Mutating a minibinder against the UPF0125 protein WM2015_1838

The target is the UPF0125 protein WM2015_1838 from Gammaproteobacteria, or possibly one domain of it.

Target sequence: MVADSSYIAVEVVAGSAEAQQLVSLKLPAGATVAEAVALARLDERLPELGLDPECVGIFGKRCRPEQMLSDGDRVELYRPLRADPKVVRRELAELAKAQKAAEKKGPASDQGS

Starting binder, 76 residues: SRVRELLREFAEAVVELARSRGFEPERPPRVGEYPFLILFRASDGRRALFQLLMEPSPRAERYLREYIRWARELAQ

Predicted complex (target, then binder):
Amino acid sequence: MVADSSYIAVEVVAGSAEAQQLVSLKLPAGATVAEAVALARLDERLPELGLDPECVGIFGKRCRPEQMLSDGDRVELYRPLRADPKVVRRELAELAKAQKAAEKKGPASDQGS
Amino acid sequence: SRVRELLREFAEAVVELARSRGFEPERPPRVGEYPFLILFRASDGRRALFQLLMEPSPRAERYLREYIRWARELAQ
């Protein structure tokens, strides 16, 4: 591994309590947050969330899209929802409904469990 | 600051709520001033996610106290 190919492994995450996407990417060193966001295409995968590629952070800290990534970074693409009491109450209620996948059922319900 | 303390407390309350539903945070939450995002995982691989994106506000302390209370009520 003394090879000088300079790749980094990063993740891009977005979602809500009900729907989340995490995309793993291998990018050249020097790649930016904006490039990772564009490649992850979370706006296409989660169109209902209204994701804003300018509203980004790394590990809970807002950053500029032009910021250079480091190996192991997790880019967070935030829903542009201003927190107010109504929004936060709804988001908490949605998290409270999040349950393990054991409650997932088949469309025919023929499993009887 | 007072708001930062309340942000930590809120993040802890959100983690407690998620734990009551069988989820653990994948990383300890990192609380910046006004965003945090916590990705959770259950033992069966299912994920959940919580996000707070809050602008600085004179009312932030009051709102966070309500948010903490609501999260704790739901965790019960």

Every structure and every change in binding that we will see is a computed prediction, and none has been checked by measurement.

1. We build the Q51W variant from the starting design, our first parent, and it is predicted to be the weaker binder. Q51, on the binder's second strand, lies against target Y78 and R79 and hydrogen-bonds to the R79 backbone. Tryptophan keeps the packing and reaches target P80, but that bond goes, as does one between binder L49 and target A17. Extra surface seems a poor trade for these bonds, and we keep glutamine.

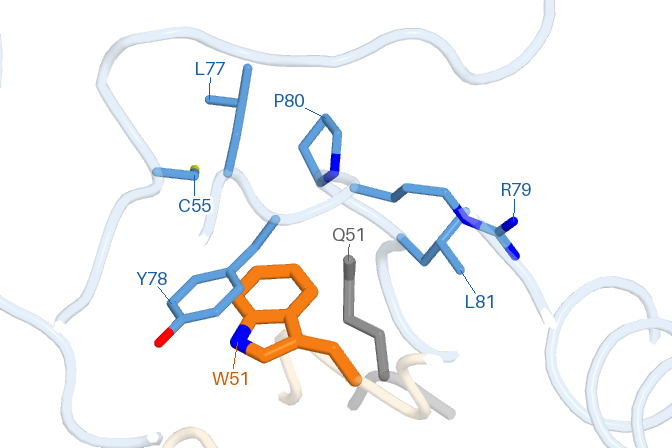
Q51W beside target Y78, R79 and P80, with the old side chain gray, the new one orange and target residues blue. In every panel, a dashed line is a polar contact in that particular model; only those that persist from model to model count as bonds in the text.

2. With P35V/F36I, the binder is predicted to bind more readily. Both positions are on its first strand. Valine keeps proline's contacts with target R62 and Y78 and adds G60, while position 36 has no lasting target contact before or after. Binder L49 also gains a backbone hydrogen bond to target S16. Valine and isoleucine both favor strands, which may help, though we cannot divide the credit. This variant becomes the parent.

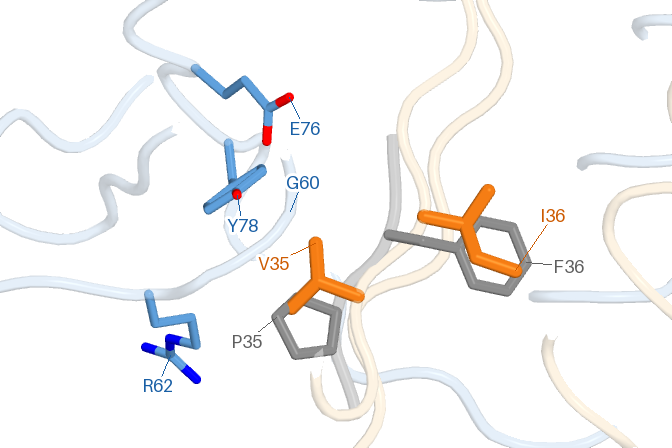
P35V/F36I with target G60, R62, E76 and Y78.

3. As for L49N, the binder ends up binding far worse in the prediction. L49, on the second strand, packs against target A14, G15, S16 and Q20, and its backbone hydrogen-bonds to S16 and A17. Asparagine gives up the A14 contact and the A17 bond, and binder R47 loses its backbone bond to target Q20. Leucine's nonpolar shape probably helps seat the two backbones together, so it stays.

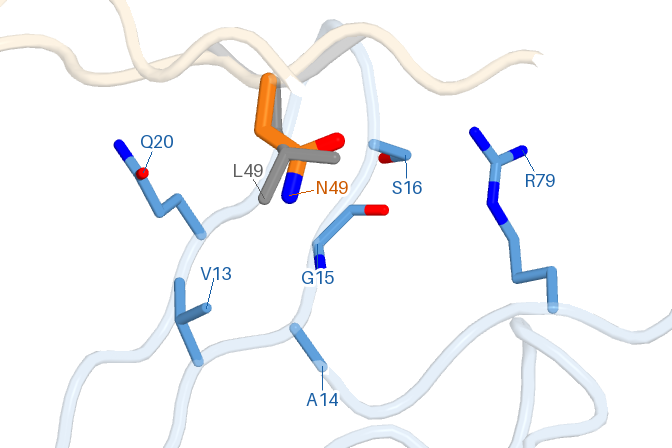
L49N among target A14, G15, S16 and Q20.

4. In the Y67M variant, the binder's modelled hold on the target is weaker. Y67, on the binder's second helix, covers target D84, P85 and V88, where a loop runs into a helix. Methionine touches only V88. A broad ring can lie against proline in a way that a slim, flexible chain apparently does not, and we keep tyrosine.

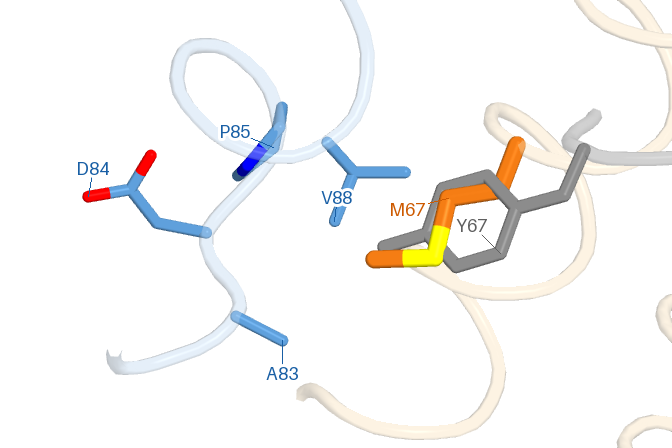
Y67M facing target D84, P85 and V88.

5. The predicted effect of R27E/F50Y on binding is neutral. Binder R27, in a loop, forms a salt bridge with target E11 but sits near the like charge of target R74. Glutamate bridges to R74 instead. On the second strand, tyrosine keeps phenylalanine's contacts with target E91 and L92 but drops L95. Each mutation may be harmless, or their effects may cancel. The parent is unchanged.

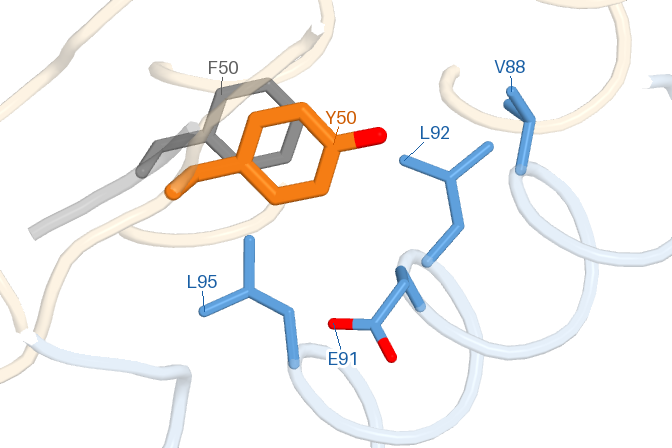
F50Y beside target E91, L92 and L95.

6. The F50E/Y67L variant is predicted to engage the target far less strongly than the parent does. The complex cannot be placed reliably, so we reason from the old contacts alone. Binder F50 lies against target E91, L92 and L95, where glutamate would put a charge beside leucines and another acid. Leucine at 67 removes the ring covering target P85. Either could be responsible, and we take neither forward.

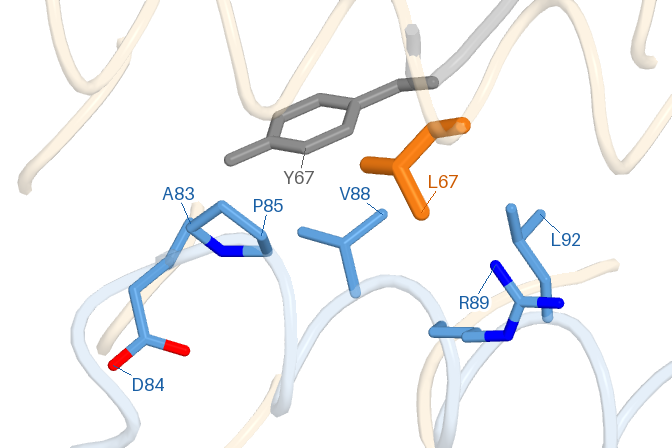
Y67L, with the variant overlaid on the parent's pose, near target D84, P85 and V88.

7. We make A71R from the same parent, and it is expected to be much the weaker binder. A71, on the second helix, rests against target L92, and with arginine there is no trustworthy model of the complex. A long, charged side chain probably cannot fit where a methyl group meets a leucine. Alanine stays.

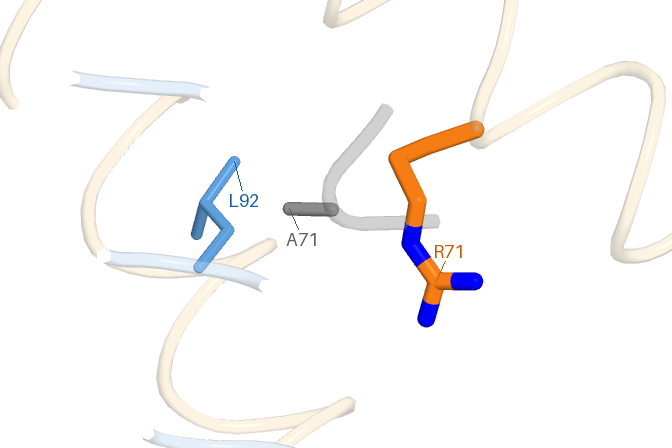
A71R, with the variant superposed on the parent's pose, next to target L92.

8. Carrying R27E/A48F, the binder is predicted to bind far less readily. E27 again bridges to target R74. On the second strand, A48 touches only target A17, whereas phenylalanine also reaches S16, Q20 and L95. Yet binder V35 comes away from target R62 and Y78, as though the ring shifts the whole binder. R27E was tolerated in variant 5, so we suspect A48F without having isolated it. Both are dropped.

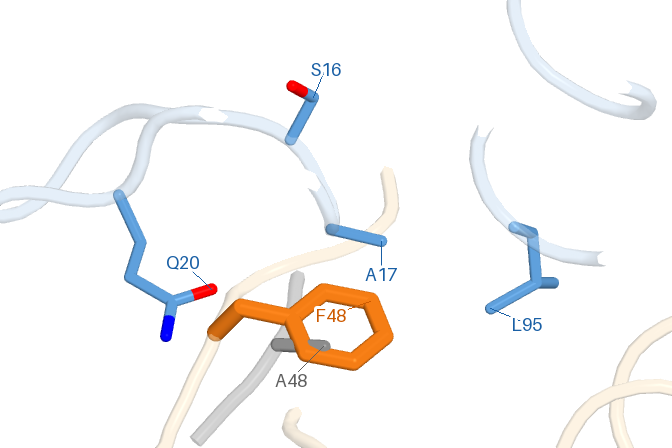
A48F, with the old binder overlaid on the new pose, among target S16, A17, Q20 and L95.

9. As for F40L/L49F, the modelled binding ends up far worse. Binder F40, on the first strand, packs against target L95, while leucine only grazes L95 and Q20. Phenylalanine at 49 picks up target V13 but loses Q20 and the backbone bond to A17. Asparagine lost that bond too, which hints that shape matters at 49, though this pair cannot tell us which mutation is at fault. We keep the parent.

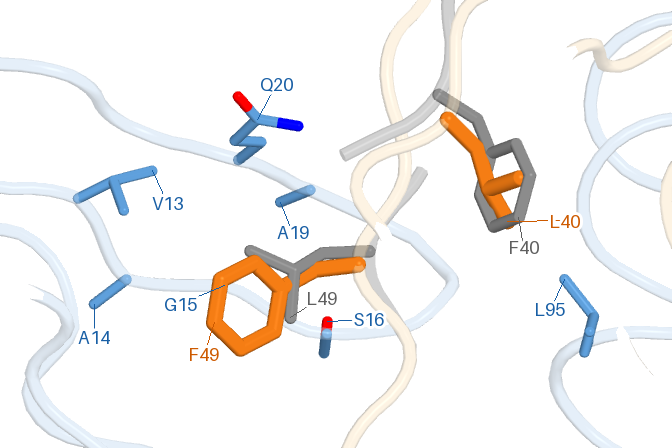
F40L/L49F with target V13, A14, G15, S16, Q20 and L95.

10. In the Q51H variant, the predicted hold on the target is far weaker. Histidine still lies against target Y78 and R79 but, like tryptophan, misses the hydrogen bond to the R79 backbone. Nearby, binder L49 loses its contact with target A14 and its bond to S16. Both rings can donate hydrogen bonds, so what counts is probably the reach and flexibility of glutamine, which we retain.

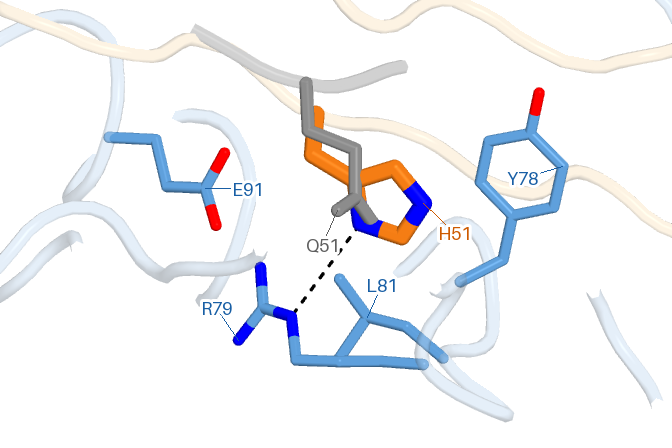
Q51H beside target Y78, R79 and L81.

11. The computed effect of R21E/Y63L on binding is negative. R21, on the binder's first helix, hydrogen-bonds to the backbone of target A96 and packs against A96 and Q99. Glutamate keeps the packing and removes a like charge near target K100, but it cannot donate that bond. On the second helix, leucine at 63 touches target P85 as tyrosine did. The lost bond is a plausible cause, though the missing ring may matter too. Neither mutation is kept.

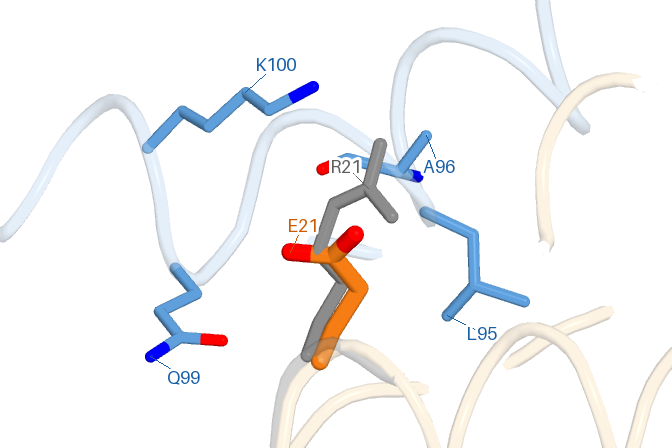
R21E near target A96, Q99 and K100.

12. The R46K variant is expected to engage the target about as strongly as the parent does. R46, on the second strand, touches target A102, while lysine just brushes Q99. This looks like a peripheral position where either positive side chain will serve. With no clear gain, we stay with arginine.

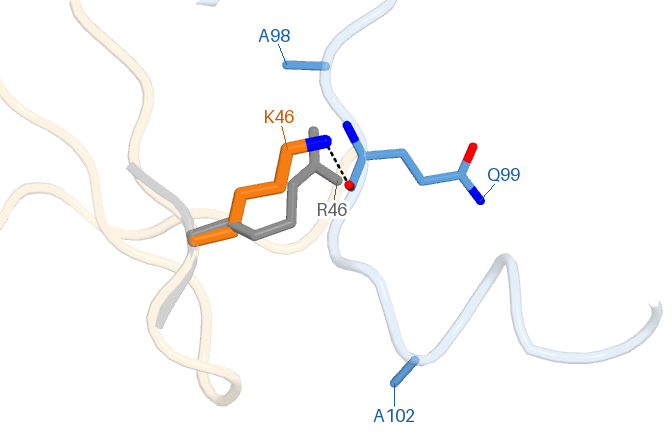
R46K near target A98, Q99 and A102.

13. The L39A variant, built from that parent, is predicted to be the weaker binder. L39, on the first strand, packs against target Q20, which alanine hardly reaches. Binder R47 also loses its backbone bond to Q20, and binder L49 its packing against target A14 and S16. Leucine seems to fill a space that supports the neighboring strand, so we keep it.

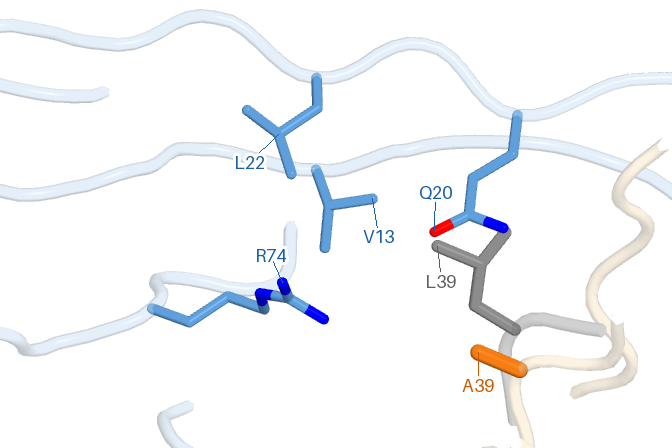
L39A with target V13, Q20, L22 and R74.

14. With L37Y/L53F, the binder is modelled as binding far less readily. On the first strand, tyrosine keeps L37's contacts with target E76 and Y78 and adds V13. On the second, phenylalanine keeps L53's contact with target R62 and adds C55 and P80, but loses Y78 and a backbone hydrogen bond to A83. The added bulk may pull the strand out of position, though either ring could contribute. Both leucines stay.

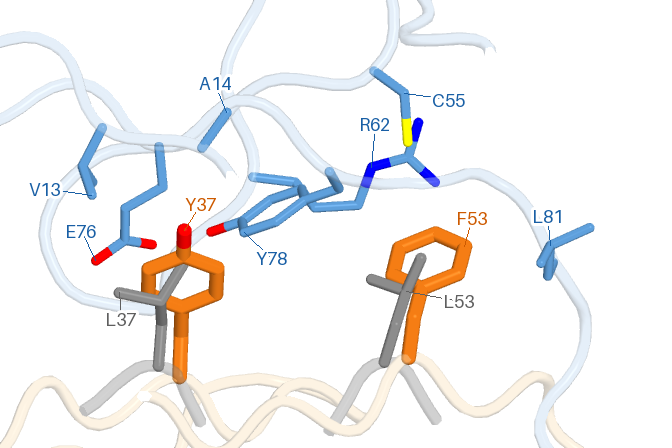
L37Y/L53F with target V13, C55, R62, E76 and Y78.

15. As for L49Y, the binder ends up with far worse predicted binding. Tyrosine still touches target G15 and S16, but loses A14, Q20 and the backbone bonds to S16 and A17. Both a polar amide and an aromatic ring have now fared poorly here as single mutations, suggesting a site that needs a nonpolar side chain of leucine's shape. L49 remains.

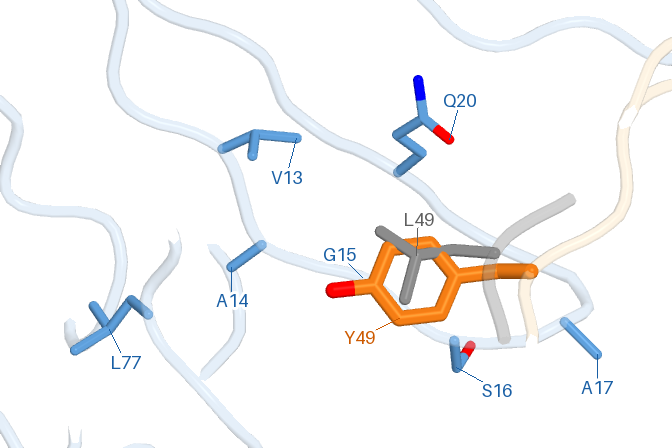
L49Y among target A14, G15, S16, A17 and Q20.

16. In the F40L variant, the binder's predicted hold on the target is stronger. Leucine packs against target L95, as phenylalanine did. The backbone bond to target Q20 moves from binder R47 to A48, and binder F50 loses L95. These shifts also appear in variants 5 and 9, so the contacts do not explain the gain. We can, however, infer that L49F was the liability in variant 9. This variant becomes the parent, carrying P35V/F36I/F40L.

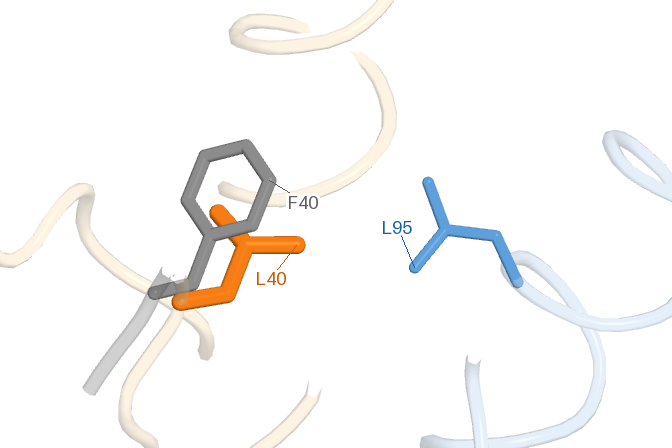
F40L against target L95.

17. The effect of R27P/L37F on binding is predicted to be neutral. Proline gives up the salt bridge to target E11, but also ends the like-charge encounter with target R74, which it scarcely touches. Phenylalanine at 37 keeps target E76 and Y78 and adds V13. There seems to be room for a ring here, which shifts suspicion in variant 14 toward L53F. We leave the parent as it is.

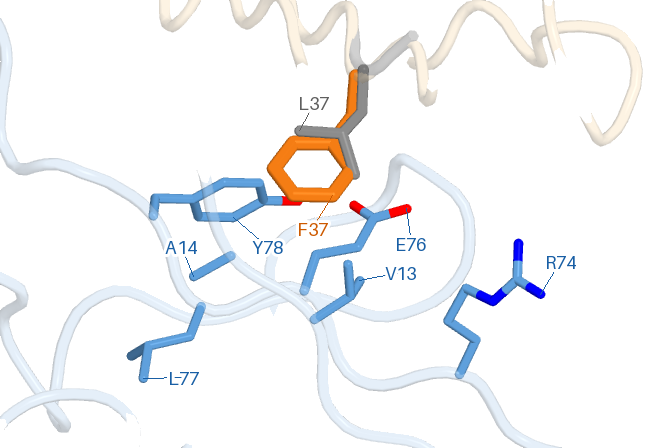
L37F beside target V13, E76 and Y78.

18. The R47N/L49F variant engages the target far less strongly than the parent in the prediction. On the second strand, asparagine touches target Q20 just as arginine did. Phenylalanine packs along target A14, G15, S16 and Q20 but loses the A17 backbone bond, and binder A48 loses its bond to Q20. Every replacement of L49 so far has cost that A17 bond, making L49F the likelier cause, although R47N is untested alone. Neither is kept.

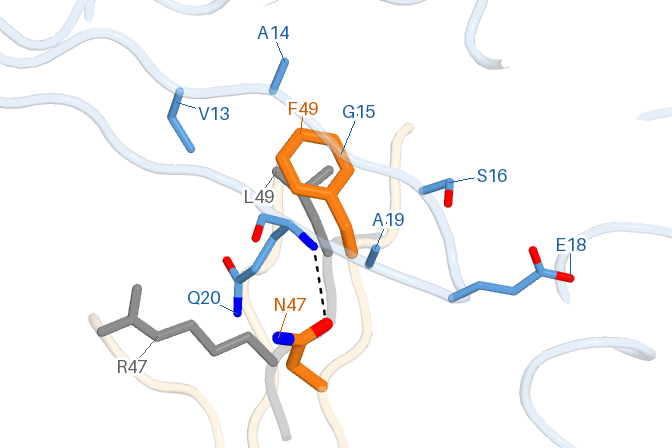
R47N/L49F with target A14, G15, S16 and Q20.

19. We build L39F/L74F from the parent, and it is predicted to be the weaker binder by far. Binder L39 packs against target V13 and Q20, whereas phenylalanine only skims V13, R74 and E76. On the second helix, phenylalanine at 74 extends leucine's contact with target L92 to R89, A93 and A96. Meanwhile, binder L49 loses its bond to target A17. Poor fit at 39 may outweigh the wider helix contact, but we cannot separate the mutations, and we drop both.

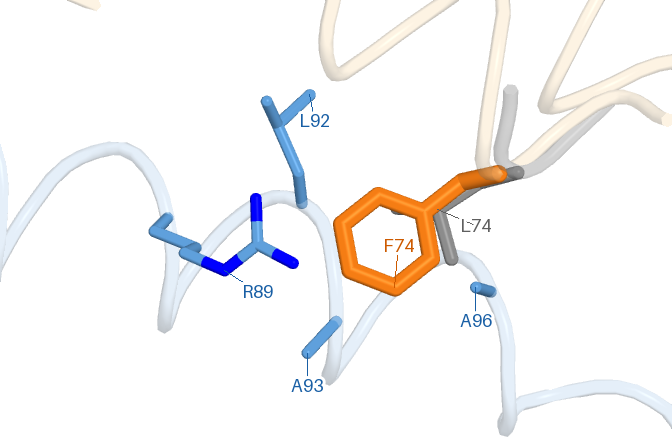
L74F against target R89, L92, A93 and A96.

The best design overall is variant 16, which carries P35V/F36I/F40L and is predicted to bind far better than the starting design, with a confidently modelled interface.

Final binder: SRVRELLREFAEAVVELARSRGFEPERPPRVGEYVILILLRASDGRRALFQLLMEPSPRAERYLREYIRWARELAQ

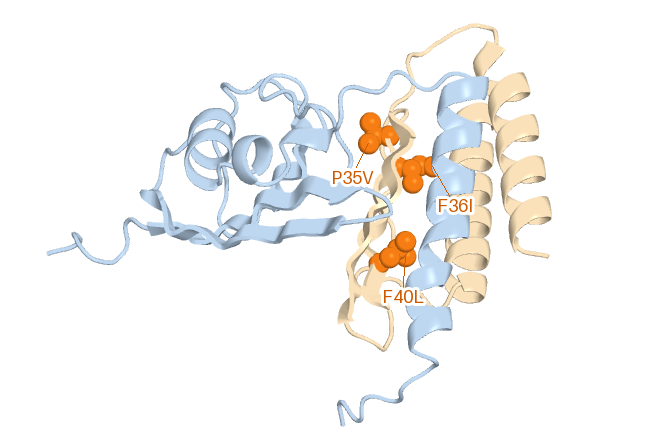
The final complex, with the target pale blue, the binder pale orange and the side chains that differ from the start as orange spheres.

So what does this target want? The predictions favor, above all, a second strand that keeps its hydrogen bonds to the target. Binder L49 pairs its backbone with target S16 and A17, Q51 bonds to the backbone of target R79, and L53 pairs with target A83. That argues for leucine at 49, glutamine at 51 and, less certainly, leucine at 53 and a small residue at 48. On the first strand, they favor leucine at 39, against target V13 and Q20, and at 40, against target L95, along with V35 and I36 as a pair.

Along the target's helix, the predictions favor tyrosine at binder 67, over target P85 and V88, and alanine at 71, against target L92. Binder F10, F50, W70 and L74 also cover L92 with nonpolar side chains. A ring at 50 and the hydrogen-bond donor R21 look worth keeping, though that evidence comes from paired mutations. Binder positions 27, 37 and 46 appear more forgiving.

The predictions disfavor charges placed against target L92, rings at binder 49 or 51, and trimming binder L39 to alanine. When a bulkier side chain touches more of the target but costs a hydrogen bond to its backbone, they generally favor keeping the bond.